Engineering an antibody Fv against a MarR family regulator

The target is a MarR family transcriptional regulator from Prosthecochloris: MTRYTIEKHVIYRFEEALDTGVVFHAHRKKAMMISVFTCMVLSLLDDTPLSPGEISYRTGIESSEVENIIEILVREHYVQACCRSDNHEN

The starting Fv, numbered sequentially along each chain: VH: QVQLQQSGSEMARPGASVKLPCKASGDTFRLRNLHWVKQRHGHGPEWIGNILPGTGFTNYAEKFKNKVTLTVDRSSRTVYMHLSRLTSEDSAVYYCTRDGASGRIYYWGQGTSLTVSS VL: DILMTQTPLSLPVSLGDQASISCRSSQNLDDSPYYNDLEWYLQRPGQSPKLLIYKVSNRASGVPDRFSGSGSGTDFTLKISRVEAEDLGIYYCFQDGPGQSTFGGGTKLEIK

None of these binders was made or assayed, so all structures and binding effects are predictions.

Round 1 is VH R30→L + VL Y35→R. VH R30 forms salt bridges with the target's E16 and D19 and rests on V36, while VL Y35 only grazes target R3, E54 and R58. Predicted affinity increases, and the pair becomes the template. The leucine lies against target F14 and E16, and the new arginine hydrogen-bonds to target T48 and the P49 backbone. Framework residues VH R74 and R77 take over the salt bridges, which may be why the old arginine can be spared.

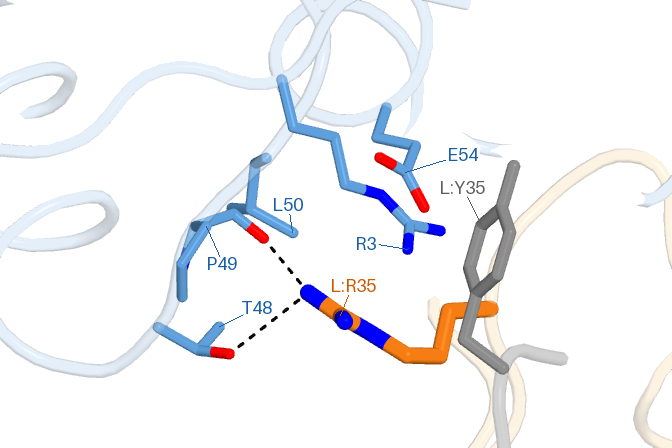
VL Y35→R near R3, T48 and P49, with the old binder overlaid on the new pose (old side chain gray, new orange, target blue). Throughout, dashed lines are the polar contacts of just the one model drawn; only those that persist from model to model count as bonds in the text.

Round 2 tries VH T55→I. The threonine touches target F37 and M40 and hydrogen-bonds to the T59 backbone. The result is a large predicted loss, with no reliable binding pose. Isoleucine is bulkier and lacks a hydroxyl, so crowding or loss of that bond is the likely cause.

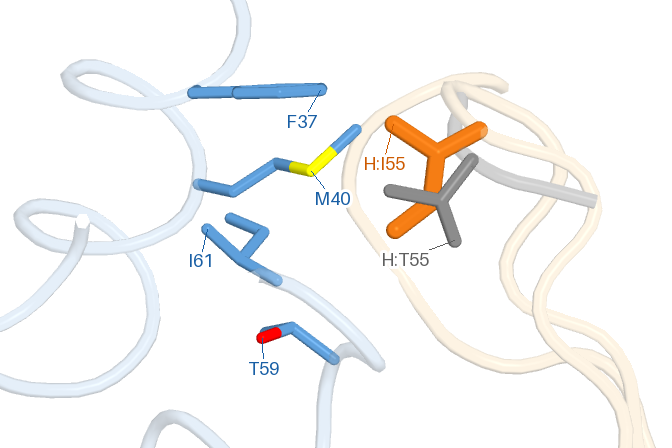
VH T55→I near F37, M40 and T59, overlaid on the template's pose.

Round 3 makes VL K55→T, replacing a lysine that just brushes target D47 and T48. This is predicted to be very harmful. The model no longer settles on a pose, an effect that such faint contacts do not explain.

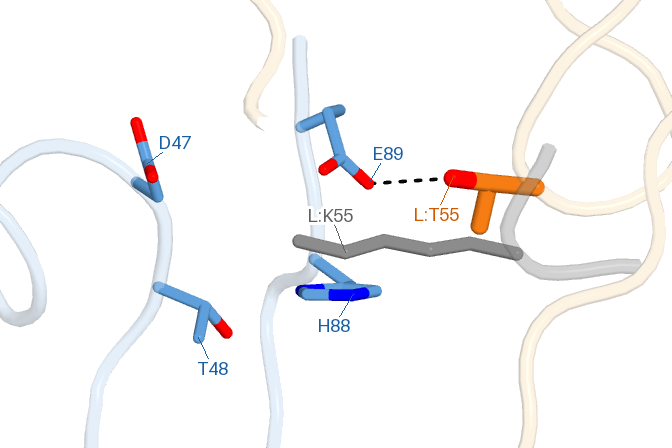
VL K55→T near D47 and T48.

In round 4, VL R35→K replaces the arginine that lies against target R3 and hydrogen-bonds to T48 and P49. The variant is expected to be a weaker binder. Lysine loses both bonds but keeps the positive charge near target R3, suggesting that arginine's reach and multiple hydrogen-bond donors matter more than its charge.

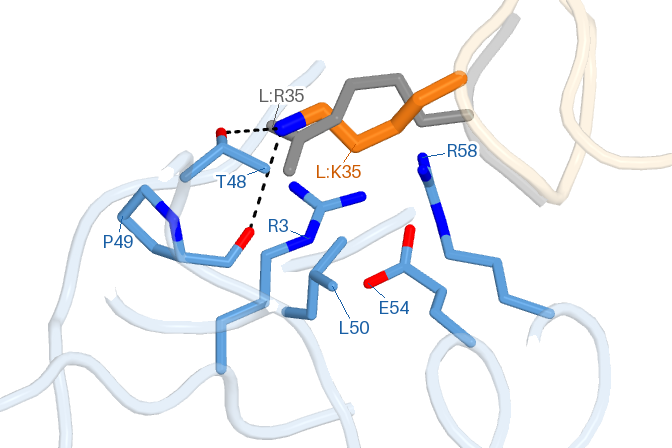
VL R35→K near R3, T48 and P49.

Round 5 exchanges the same hydrogen-bonding arginine through VL R35→V. Predicted affinity decreases. Valine touches target L50, and its backbone bonds to R58, but neither this nor relief from like charges seems to repay the lost bonds.

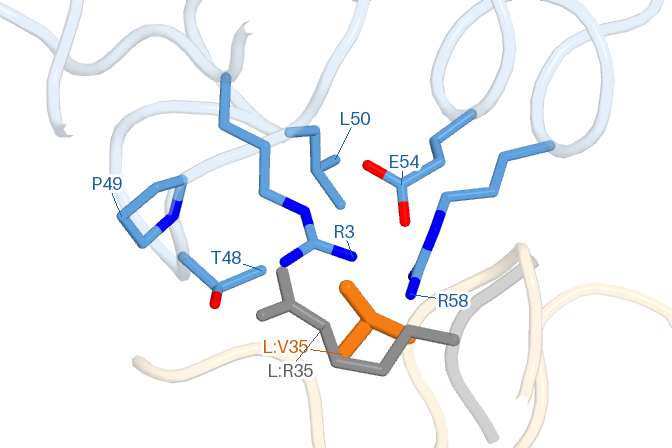
VL R35→V near T48, L50 and R58.

Round 6 tests VL P33→T, where the proline makes only glancing contact with target M1. The mutation is predicted to be harmful. Threonine finds no lasting partner, although VH T55 now reaches target I61. Proline may help shape CDR-L1, but the contacts give no clear answer.

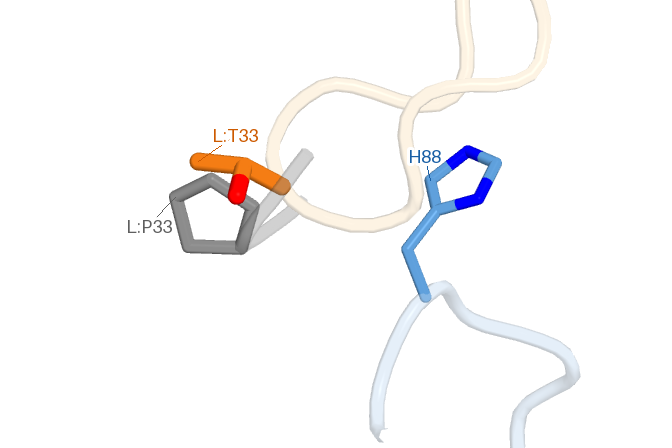
VL P33→T near H88.

Round 7 combines VH L31→P + VH L52→G. The first leucine sits against target C39 and M40, the second against T59. A large predicted loss follows, and the pose becomes uncertain. Both mutations strip away hydrophobic surface and alter backbone flexibility, so either could be responsible.

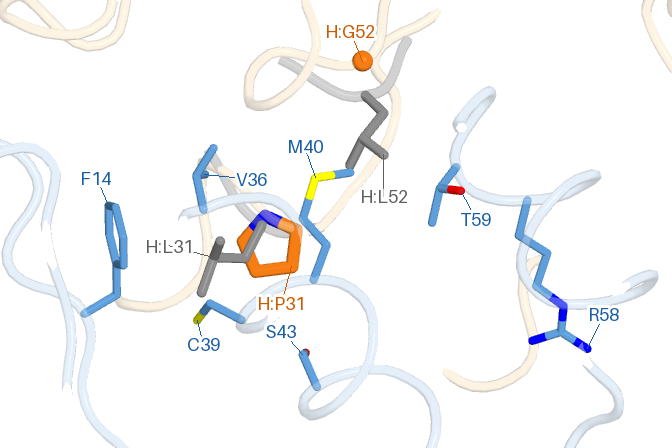
VH L31→P + VH L52→G near C39, M40 and T59.

Round 8 is VL G97→S, at a CDR-L3 glycine with no stable target contact. Predicted affinity decreases sharply. Serine makes no lasting contact either. VL R35 loses its bond to target P49, while VL K55 gains one to the D47 backbone. These shifts hardly account for the drop; perhaps the loop needs a conformation that glycine favors.

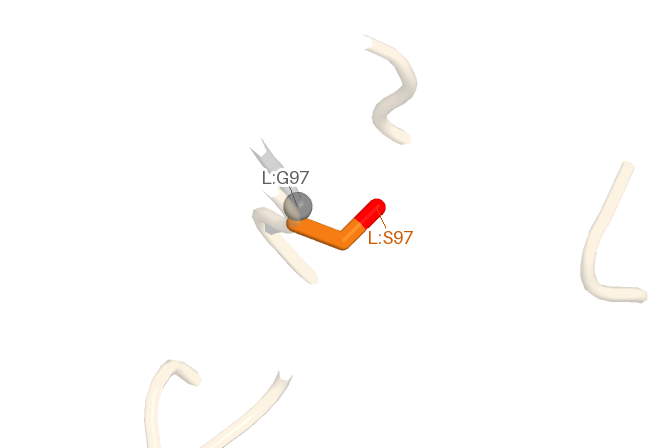
VL G97→S, with no target residue close enough to show.

Round 9 brings together VH T28→L + VH F29→H + VH L31→P. The first two residues skim target E16, and the leucine contacts C39 and M40. This variant is expected to be a much weaker binder, and it has no dependable pose. The proline shared with round 7 is a plausible cause, though it is never tested alone.

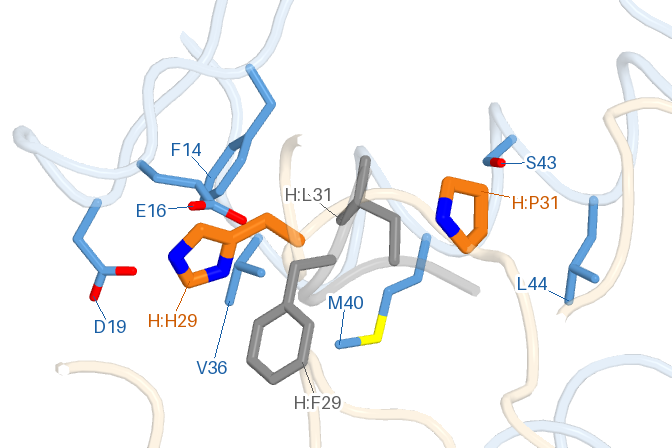
VH F29→H + VH L31→P near E16, V36 and M40, overlaid on the template's pose.

Round 10 introduces VL G99→R where the glycine scarcely meets target Y57. The mutation is predicted to be helpful and joins the template. Arginine lies along target Y57 and hydrogen-bonds to its backbone, while the VL Y34 backbone gains a bond to target R58. A long side chain with a polar tip probably suits this site because it can both cover the tyrosine and reach a carbonyl.

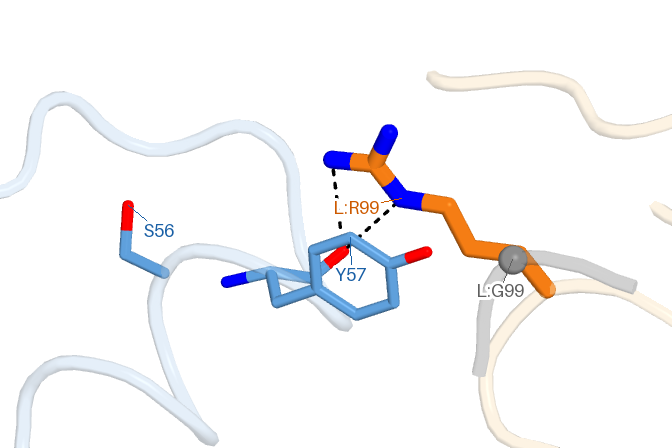
VL G99→R near S56 and Y57.

Round 11 pairs VH R32→N + VL Y34→W. The arginine hydrogen-bonds to target S43 and forms a salt bridge with D47; the tyrosine rests on E54 and Y57 and bonds through its backbone to R58. Together they give a predicted loss. Asparagine, short and neutral, holds no contact, and tryptophan adds target G53 but loses the backbone bond. VH R104 picks up target D47, apparently without making up the difference. Either mutation may contribute.

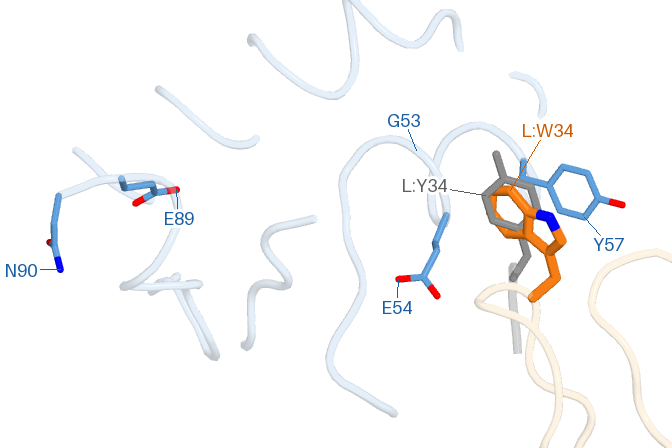
VL Y34→W near G53, E54 and Y57.

Round 12 applies VH L52→F + VL K55→D. In this template, the leucine contacts target M40 and T59, and the lysine bonds to the D47 backbone. The pair is predicted to be harmless but no improvement, so the template stays. Phenylalanine keeps both contacts, while aspartate makes none. VH L31 gains a backbone bond to target S43, and contacts with V36, F37 and R58 slip elsewhere. The lysine is thus replaceable in this combination, which argues against blaming round 3 simply on lost positive charge.

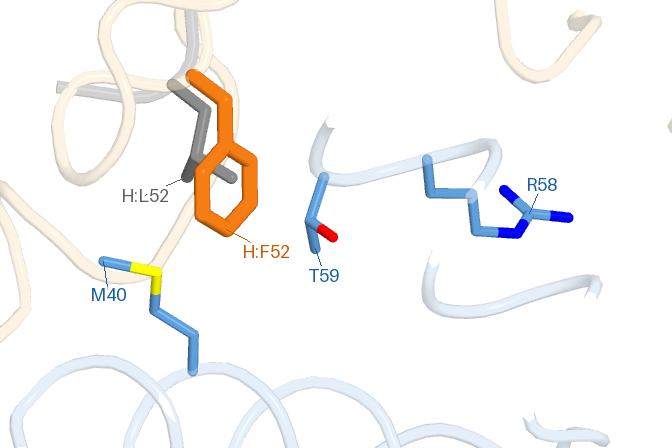
VH L52→F near M40, R58 and T59.

Round 13 tries VL P33→F, with the proline lightly touching target M1 and E54. Predicted affinity is about unchanged, and the proline is kept. The ring spreads over target M1, G53, E54 and Y57, but VL Y34 loses its contact with E54. The new packing may offset a cost of removing proline in a way that threonine could not.

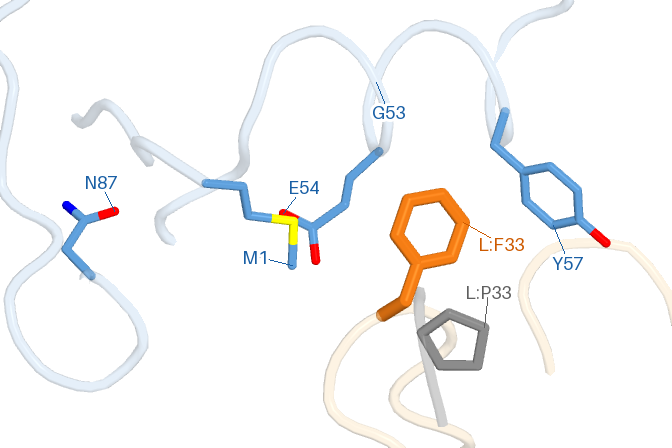
VL P33→F near M1, G53, E54 and Y57.

Round 14 makes VH A101→P + VL R35→L + VL R99→S. The alanine grazes target D47, VL R35 bonds to T48, P49 and R58, and VL R99 holds Y57. The combination is predicted to be very harmful. Proline stays marginal and serine still touches and bonds to target Y57, but leucine keeps only faint contacts. Rounds 4 and 5 make the loss of VL R35 a likely contributor.

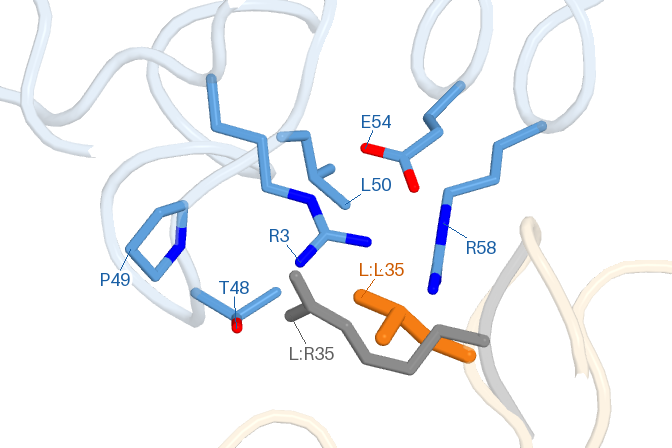
VL R35→L near R3, T48 and P49.

Round 15 is VH F57→Y + VL R35→H. The phenylalanine covers target R58, T59 and G60, and the arginine bonds to T48, P49 and R58. Predicted affinity decreases. Tyrosine loses target R58, and histidine, probably too short, makes none of the arginine's bonds. Their separate effects are unknown.

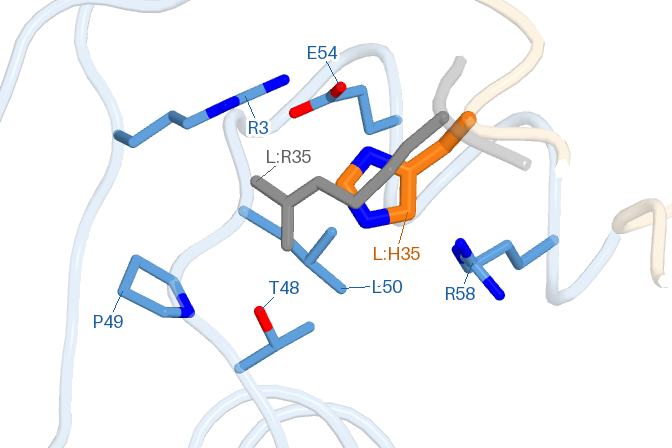
VL R35→H near R3, T48 and R58.

Round 16 tests VH T55→S + VL S32→G + VL Q100→I. The threonine touches target F37 and M40 and bonds to the T59 backbone; neither VL residue has a stable contact. The outcome is a predicted gain, and all three enter the template. Serine keeps the bond but gives up the packing, suggesting, with round 2, that a small hydroxyl side chain suffices here. The new VL residues make no lasting contact, and VL Y34 loses its bond to target R58, so the contacts leave the gain unexplained.

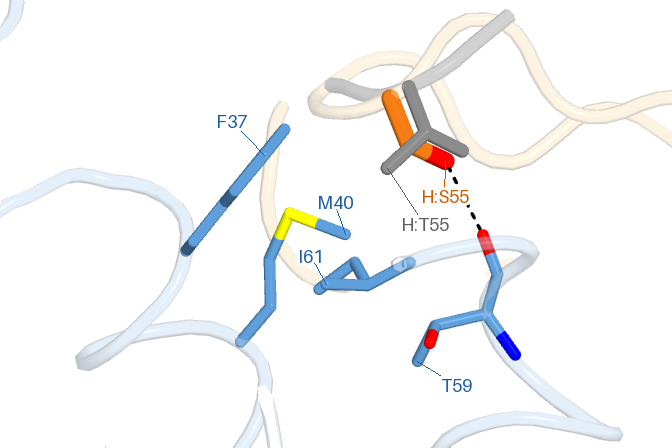
VH T55→S near F37, M40 and T59.

Round 17 makes VH L52→I at the leucine resting on target M40 and T59. The variant is expected to be a weaker binder. Isoleucine keeps the same partners, and VH S55 now touches target M40, so no missing contact explains the loss. Branching next to the backbone, which leucine and phenylalanine both lack, may fit poorly.

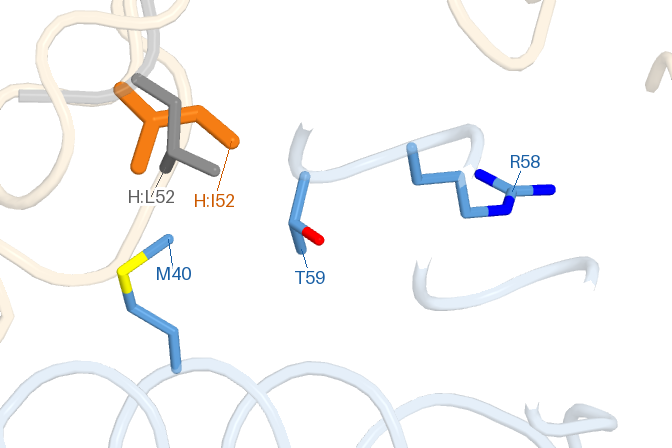
VH L52→I near M40, R58 and T59.

The best design is the round 16 template, predicted to bind much more strongly than the start. It carries VH R30→L + VH T55→S + VL S32→G + VL Y35→R + VL G99→R + VL Q100→I: VH: QVQLQQSGSEMARPGASVKLPCKASGDTFLLRNLHWVKQRHGHGPEWIGNILPGSGFTNYAEKFKNKVTLTVDRSSRTVYMHLSRLTSEDSAVYYCTRDGASGRIYYWGQGTSLTVSS VL: DILMTQTPLSLPVSLGDQASISCRSSQNLDDGPYRNDLEWYLQRPGQSPKLLIYKVSNRASGVPDRFSGSGSGTDFTLKISRVEAEDLGIYYCFQDGPRISTFGGGTKLEIK

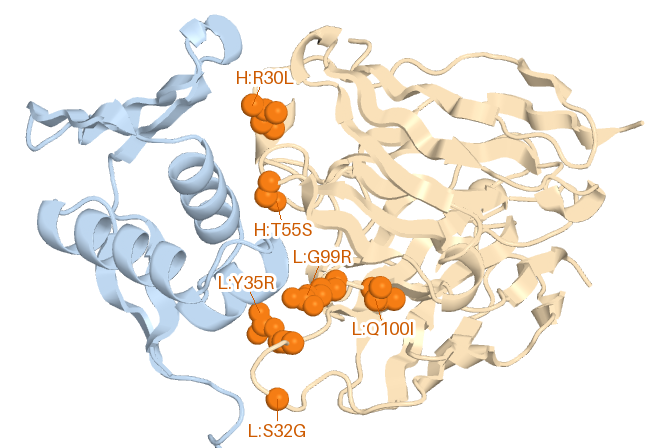
The final complex, with the target pale blue, the binder pale orange and side chains that differ from the start as orange spheres.

The predictions favor hydrophobic cover for the target's nonpolar surface: VH L30 on F14 and V36, VH L31 on C39 and M40, and VH L52 on M40 and T59. Beside these, a small hydroxyl at VH 55 bonds to the target T59 backbone, and VH F57 covers R58 through G60. Arginines VH R32, R74 and R77 meet the target's acidic D47, D19 and E16, respectively. Target Y57 is held by VL Y34, P98 and R99. Arginine is also preferred at VL 35 despite nearby target R3, although in the best design its partner is target D86 instead of T48 and P49.

The predictions argue against isoleucine at VH 52 or 55, threonine at VL 33 or 55, serine at VL 97 and the replacements tried for VL R35. Proline at VH 31 and removal of VH R32 are suspect, but were seen only in combinations.